# Shaping a nanobody against an integrase DNA-binding domain

The starting design is a nanobody (VHH) that lies along a strand of its target, an integrase DNA-binding domain-containing protein from Enterobacteriaceae.

Target sequence: MGPTTKGPKTEGPKMAKIAKKLTDTEIKSTKPADKEINLFDGDGLILRIAPLSKRGKKNWYFRYAVPVTKKRTKVSLGTYPHLTLARARALRDEYLSLLANGIDPDLLPVD

Starting nanobody: QVQLVESGGGLVQPGRSLRLSCAASGYDGIFGNMAWYRQAPGKQRELVASITFNGGTNYADSVKGRFTISRDNGKNTVYLQMNSLKPEDTAVYYCNVPGSDYWGQGTQVTVSS

A model of the two together, with the target as the first chain:
């Protein structure tokens, strides 16, 4: 048996597991470090916490595959706490809908 | 690209301990959340434990009190200390960054007398 063979994933993670999502408490309590920290909410939503050298700014990003090229990219959604977790999730959901219709969110104006 | 590499699996007798490690490479930054999942033969993959950047932990009921997840943020590494191992803990253990599609290849843990 060669090193490339392992049991394939069957149904994928969505079918049988509990995804951990961010909470406001987790976001507020996460202190900046010497390197950036990425907090993942799922379905492409990421909160990036800048290093201490950049004063720990907290910015929302949406990471996705461009519909035509399939290359992974990301777009900035706004800063925390001005853009709240709930609002960031709403934007992520809008962008997921655009992607489902073959539309690249980066080609649309934010707001 | 980002790779998660698990280690520390093996064959052990019931009641013994193992410590799993997962190291990330190809990523310039710190993952905020990290987790261990497991999949036994014929079963669906299940969450075992997760840890936040601040050290907040969550455990599956079946492992509470026996397993401890911990992390080293300086190395972008997560650990699973598995004590009092039982045959039902036999599975492939996977490292994951929750909310992402980053998964390790897995490490086999077999608990048998």

Numbering runs sequentially along each chain, not by an antibody scheme. In the nanobody's CDR1 loop, I30 and G32 form backbone hydrogen bonds with the target strand around N38. CDR2 lies near the target's E26 and T30, while F31, with V97 and S100 of CDR3, gathers around the target's F40. All structures and binding effects here are computed, and however believable, none has been measured.

Each step is compared with the best design so far. Residues belong to the nanobody unless assigned to the target.

## I30L/G99L

I30 rests on the target's K35 and I37, and G99 grazes its F40–D43 stretch. Do two leucines help?

The calculation has no real preference, so neither is kept. The pose shifts, L30 preserves the old contacts, and L99 adds target A19 and K21. Why that brings no gain is unclear.

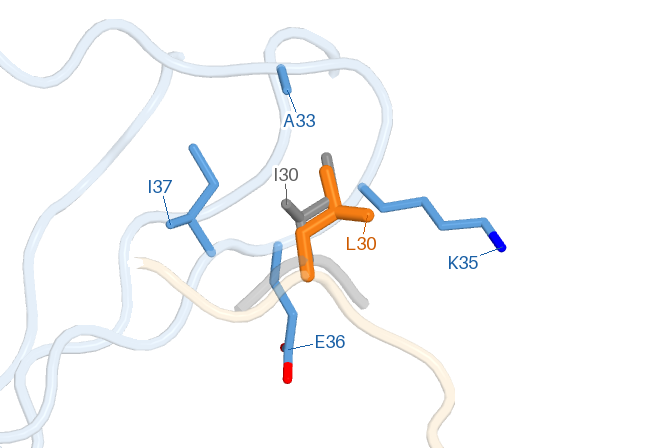
I30L near target K35 and I37, with the old side chain gray, the new one orange and target residues blue. Each close-up shows one of several predicted models, with close polar atoms joined by dashes; the text goes by what most predictions agree on, which may be fewer bonds.

## I30R/S100P

What if arginine replaces I30, against target K35 and I37, and proline replaces S100, against target F40?

The pair is strongly disfavored by the calculation, with no reliable pose. Arginine may be repelled by the lysine, or proline may distort CDR3.

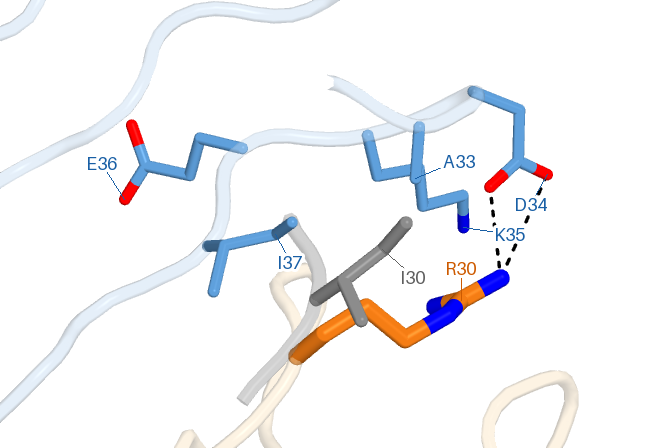
I30R near target K35, E36 and I37.

## T52F/D101E

T52 in CDR2 only brushes the target's E26, as D101 does its R63. Does longer reach matter?

The calculation favors these replacements, and both carry forward. In a shifted pose, F52 lies against target E26 and L39, while E101 forms salt bridges with target R63 and R72. Added burial and charge pairing could both contribute.

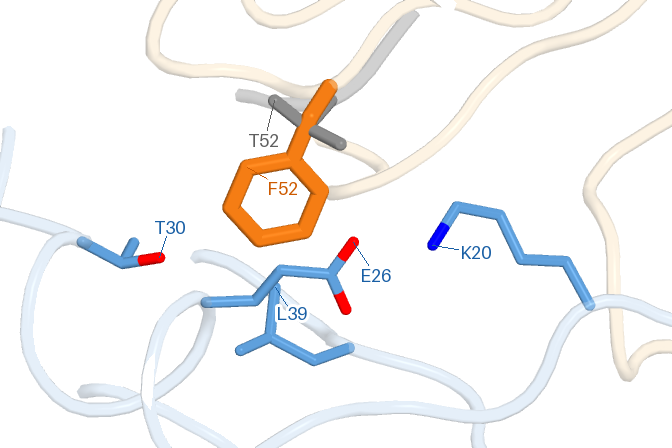
T52F near target E26 and L39.

## G32L/V97I

G32 hydrogen-bonds to the target's N38 backbone, and V97 touches its F40. Is there room for more hydrophobic bulk?

This step is heavily disfavored, and no dependable pose emerges. Either side chain could fit poorly.

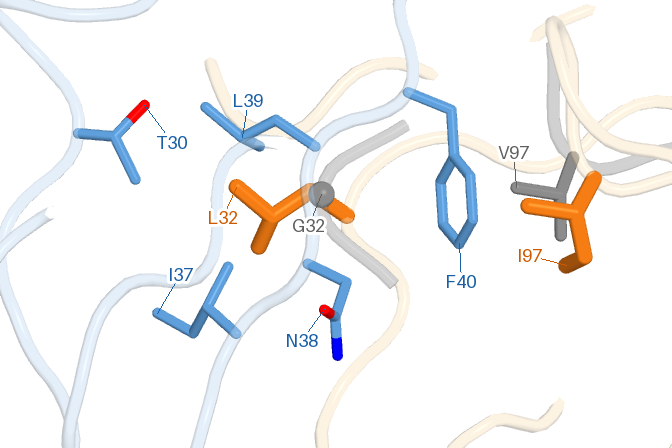
G32L/V97I near target N38, L39 and F40.

## F52S/G99S

F52 covers target E26 and L39, while G99 skims target F40 and G42. How do two serines fare?

They are disfavored by the calculation. The pose moves and S99 gains hydrogen bonds to the target backbone at K20 and G42, but S52 has no lasting contact. Losing the ring probably outweighs the new bonds.

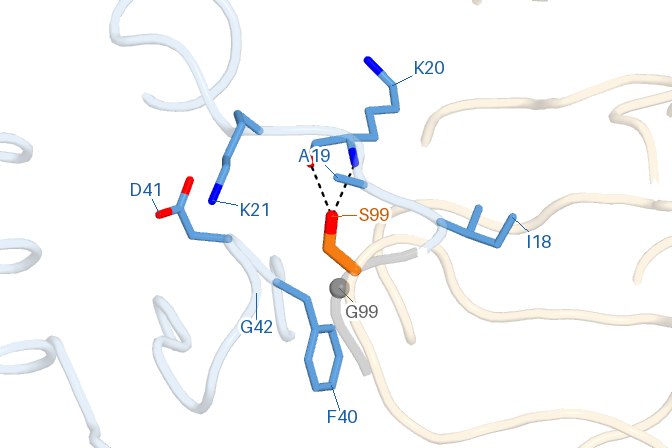
G99S near target K20, F40 and G42.

## S50T/F53W

In CDR2, S50 grazes the target's K20 and F53 leans on its I37. What comes of enlarging both?

The calculation disfavors the change. W53 adds target T30 and a hydrogen bond to the target's K31 backbone, but T50 has no stable partner. The pose shifts and F52 leaves target L39, which may be the cost.

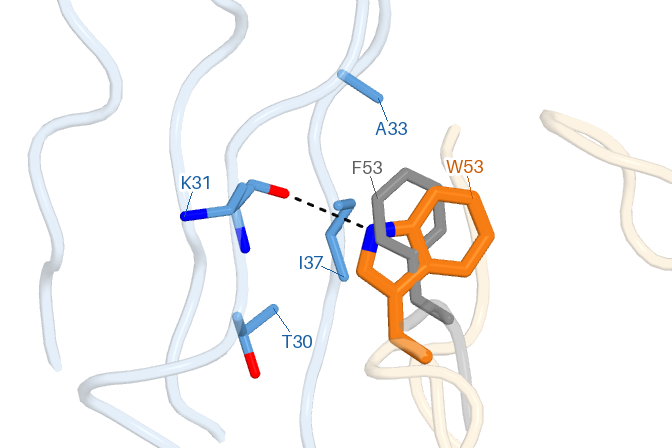
F53W near target T30, K31 and I37.

## F31H/G99N

F31 sits against target F40, which G99 just reaches. Can polar side chains serve here?

They are sharply disfavored, leaving the pose uncertain. Histidine may be a poorer partner for the target's ring, though asparagine could share responsibility.

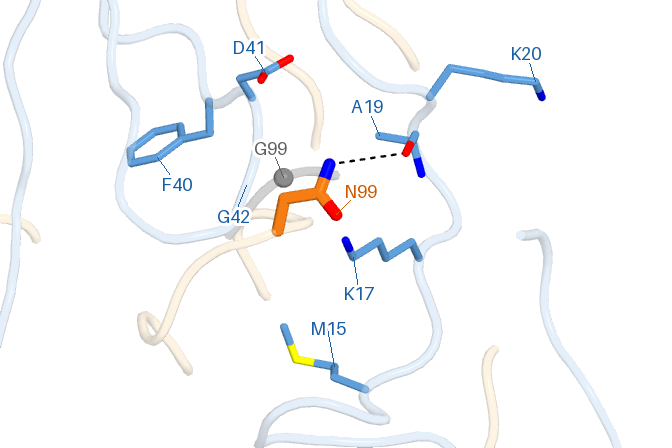
G99N near target K20, F40 and G42.

## G29E/G32A

G29 skims target E36, and G32 pairs with the target's N38 backbone. What happens when both CDR1 glycines gain side chains?

The calculation strongly disfavors this and settles on no trustworthy pose. Repulsion between the glutamates, or a changed loop shape, might explain it.

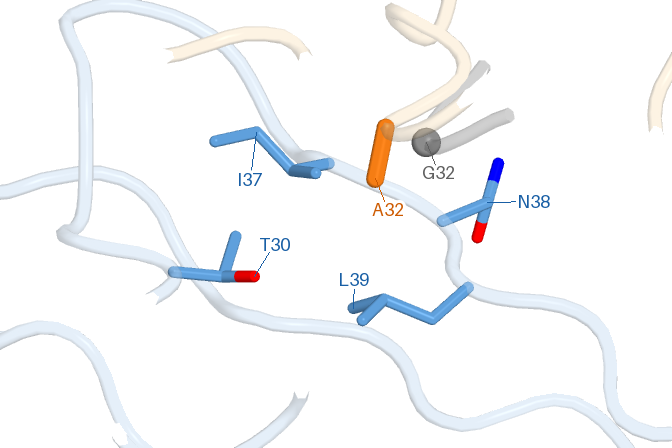
G32A near target I37, N38 and L39.

## G56S/G99F

G56 in CDR2 has no consistent target contact, and G99 hardly meets target F40 and G42. What do a serine and a ring bring?

This pair is favored and joins the best design so far. F99 nestles between the target's A19–K21 and F40–G42 stretches, and framework Y37 and L47 gain contacts with target M15 and K17. Since S56 still has no steady partner, the ring is the likelier cause.

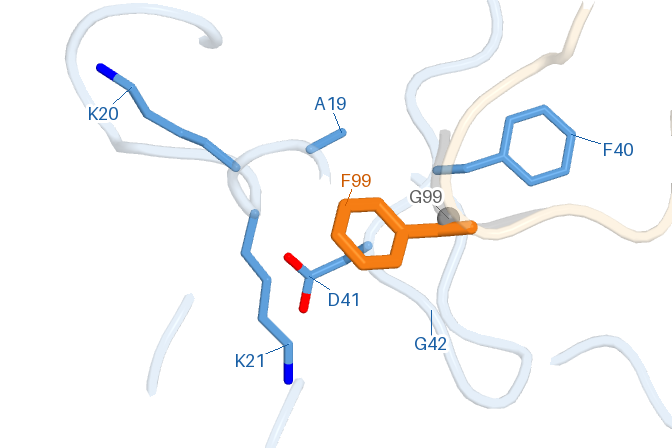
G99F near target A19, K21 and F40.

## G29R/I30Q

G29 lightly touches target K35 and E36, while I30 lies on target K35 and I37. Would a more polar CDR1 suit them?

It is strongly disfavored by the calculation, without a credible pose. Lost hydrophobic packing at position 30 is one possible reason.

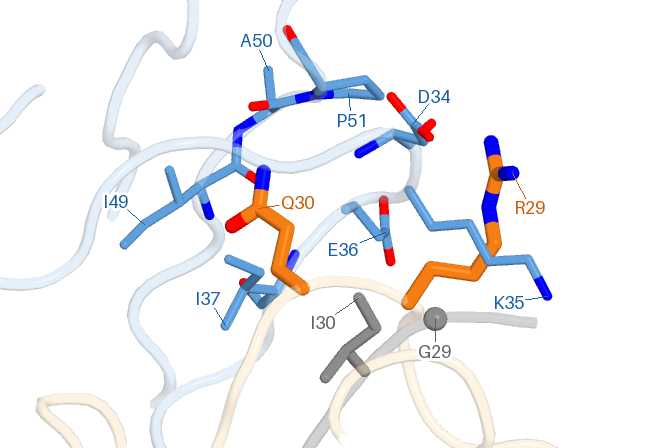
G29R/I30Q, overlaid on the earlier pose, near target K35, E36 and I37.

## G32V/F99W

G32 offers only its backbone to target N38, and F99 spans target A19–K21 and F40–G42. Does extra size pay?

The calculation is about neutral, and neither replacement stays. V32 reaches target I37 and L39, and W99 adds backbone hydrogen bonds. However, F52 loses target L22 and L39, perhaps cancelling the gains.

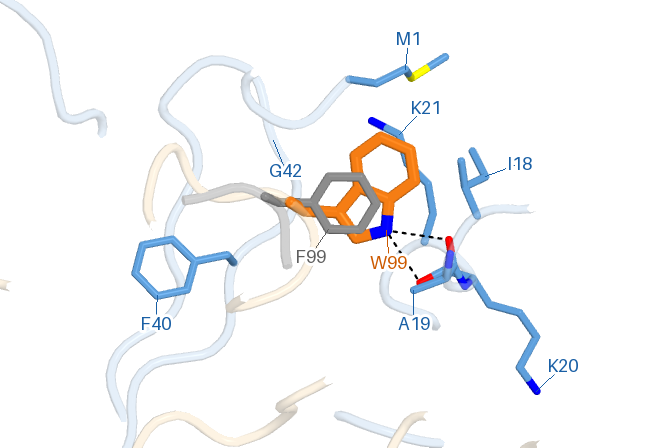
F99W near target A19, K20 and F40.

## G32P/F99G

What if G32, bonded to target N38, becomes proline while F99, between target K21 and F40, reverts to glycine?

The calculation weighs heavily against it and finds no convincing pose. Proline lacks the backbone hydrogen used in strand pairing, and glycine gives up the ring's packing, so both could hurt.

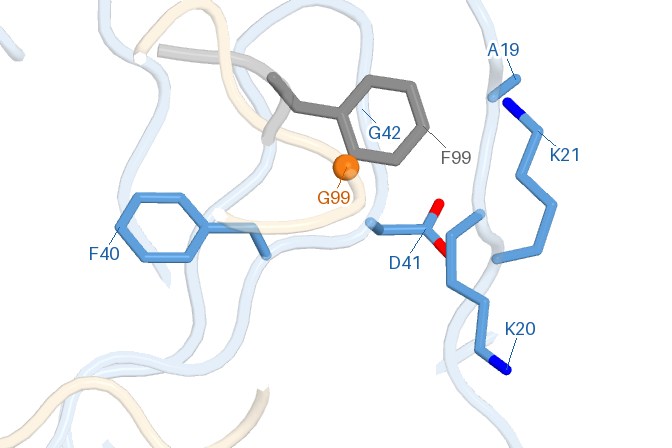
F99G near target A19, K21 and F40.

## P98V/F99L

P98 touches target A19, and F99 spreads across that residue, target K21 and F40. Can branched side chains stand in?

The result is neither favored nor disfavored, so nothing carries forward. V98 makes only faint contact, but L99 retains target K21, F40 and D41, and Y102 gains target F40. Leucine apparently covers enough of the site in this pairing.

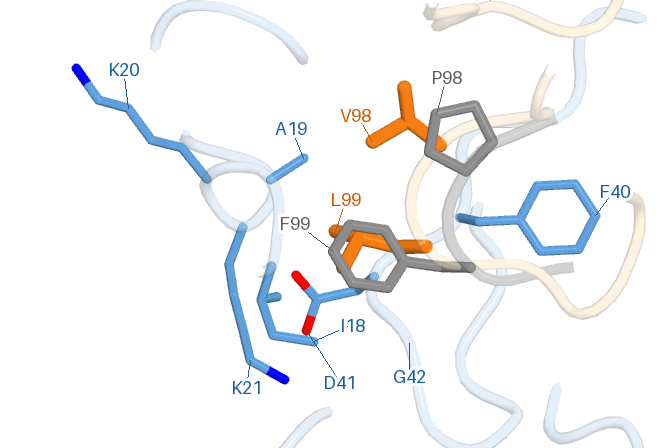
P98V/F99L near target A19, K21 and F40.

## F53L/N54L

F53 contacts the target's T30 and I37, and N54 hydrogen-bonds to its S29. How much do the ring and bond matter?

The calculation sees little difference, and the best design so far stands. L53 keeps target I37 and L54 rests on target S29, suggesting that this part of CDR2 has some latitude.

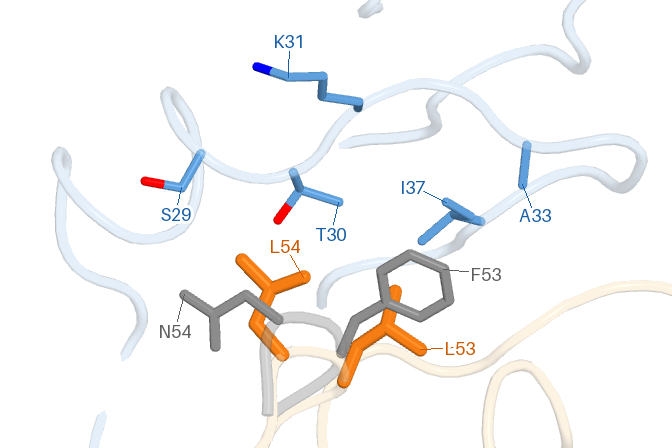
F53L/N54L near target S29, T30 and I37.

## G32S/F99L

Suppose serine replaces G32, paired with target N38, and leucine replaces F99, against target A19–K21 and F40. What follows?

The step is strongly disfavored. S32 adds a hydrogen bond to the target's N38 backbone, yet framework Y37 loses target M15 and A19. Leucine was tolerated alongside P98V, which casts suspicion on serine or the combination.

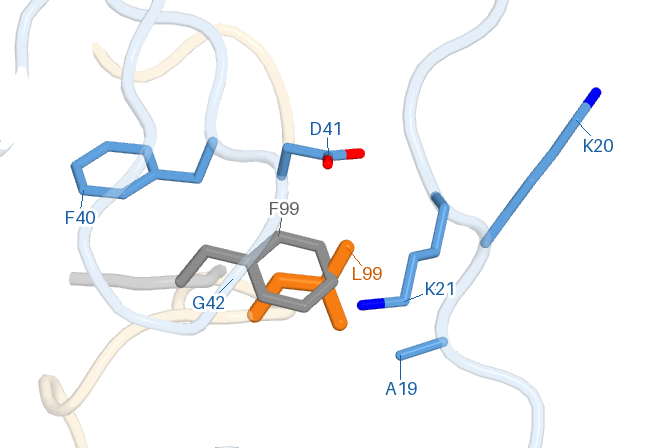
F99L near target A19, K21 and F40.

## G32F/N58F

G32 meets target N38 through its backbone, and N58 in CDR2 grazes target K20. How are two phenylalanines received?

They are favored by the calculation, and both are kept. F32 preserves the backbone bond and contacts target L22, T30, I37 and L39, taking over L22 and L39 from F52. F58 lies along target K20. The ring at 32 may fill a hydrophobic patch more fully than smaller side chains can, though F58 may also contribute.

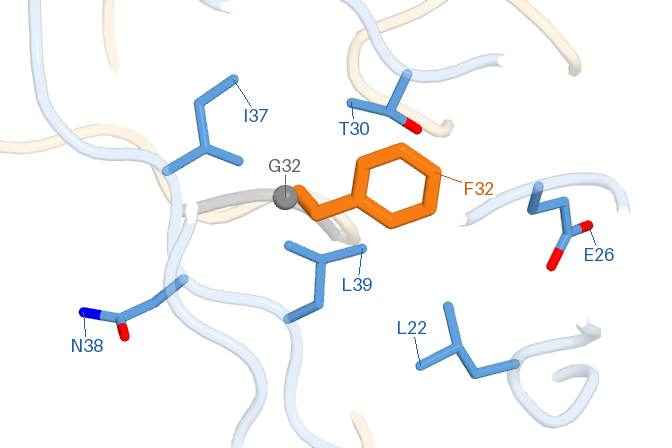
G32F near target L22, T30, I37 and L39.

## F52L/Y102D

F52 now rests on target E26, and Y102 on target F40. Are these rings replaceable?

The calculation strongly disfavors the pair, and the pose becomes unreliable. Placing aspartate against the target's hydrophobic ring is a plausible cost, but leucine may matter too.

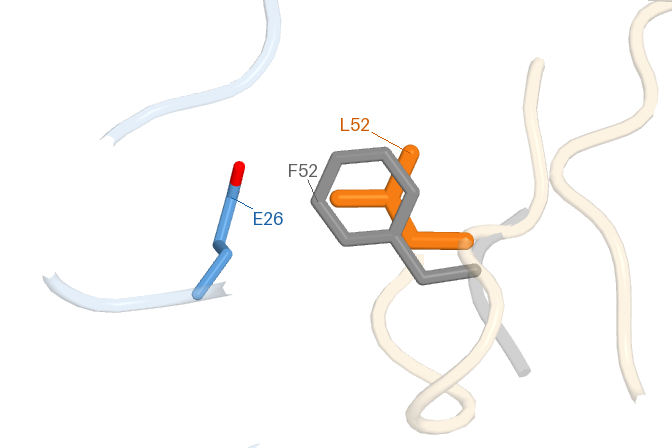
F52L, overlaid on the earlier pose, near target E26.

## F31E/F52Y

F31 contacts target F40, and F52 target E26. What do a charge and a hydroxyl do?

Together they are heavily disfavored, with no secure pose. Glutamate beside the target's ring seems the larger disruption, although tyrosine is not tested alone.

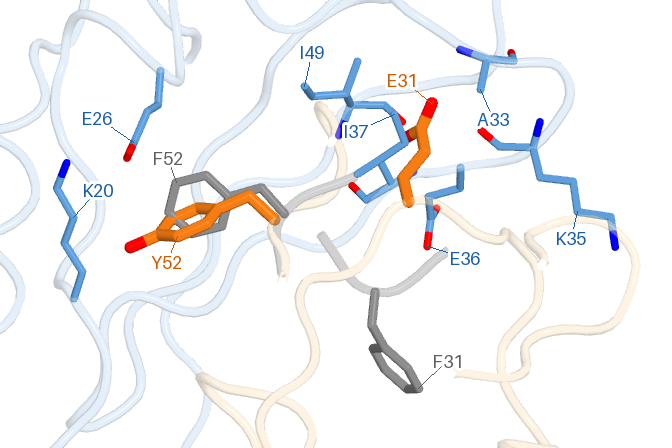
F31E/F52Y, overlaid on the earlier pose, near target E26, K35 and I37.

## F52S/F99G

F52 lies on target E26, and F99 on target A19–K21, F40 and D41. With F32 and F58 present, can both shrink?

This is strongly disfavored by the calculation. The pose shifts, S52 has no persistent contact, and G99 makes just a backbone bond to target G42. The other rings apparently cannot make up for the lost packing.

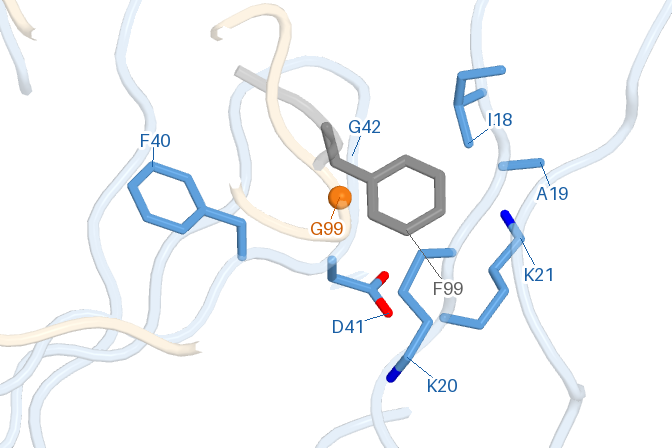
F99G near target K21, F40 and G42.

## What the predictions favor

The best design overall carries G32F/T52F/G56S/N58F/G99F/D101E. The calculation favors it greatly over the start and models its interface with confidence.

Final nanobody: QVQLVESGGGLVQPGRSLRLSCAASGYDGIFFNMAWYRQAPGKQRELVASIFFNGSTFYADSVKGRFTISRDNGKNTVYLQMNSLKPEDTAVYYCNVPFSEYWGQGTQVTVSS

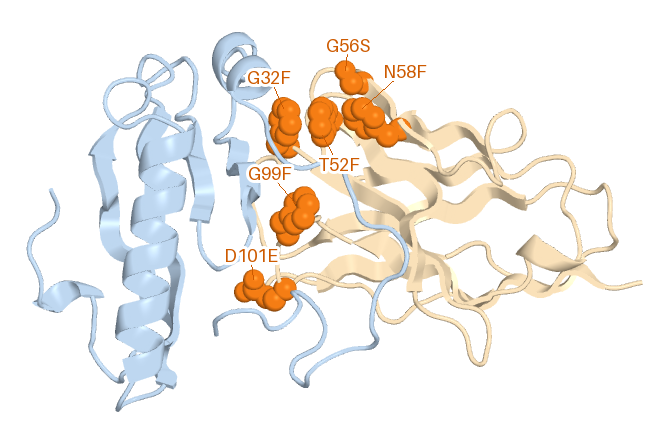
The final complex, with the target pale blue, the nanobody pale orange and side chains that differ from the start as orange spheres.

The predictions favor backbone pairing from positions 30 and 32 to the target's E36–N38 strand, surrounded by hydrophobic side chains. Isoleucine or leucine suits position 30, and phenylalanine at 32 covers target L22, I37 and L39. F31, V97, F99 and Y102 enclose target F40. Position 99 suits a large hydrophobic residue that also reaches target K21, with tryptophan and leucine each tolerated in one pairing with the ring's replacement.

Around this core, the favored design sets F52 on target E26, F58 on target K20 and acidic E101 against target R63. Framework Y37, Q44, R45, L47 and W103 hold the target's P13–A19 loop.

Since replacements come in pairs, individual effects remain inferences. The predictions argue against polar or charged residues at 30, 31 and 102, alanine, serine, proline or leucine at 32, and stripping the rings from 52 and 99. Extra hydrogen bonds do not appear to repay lost packing.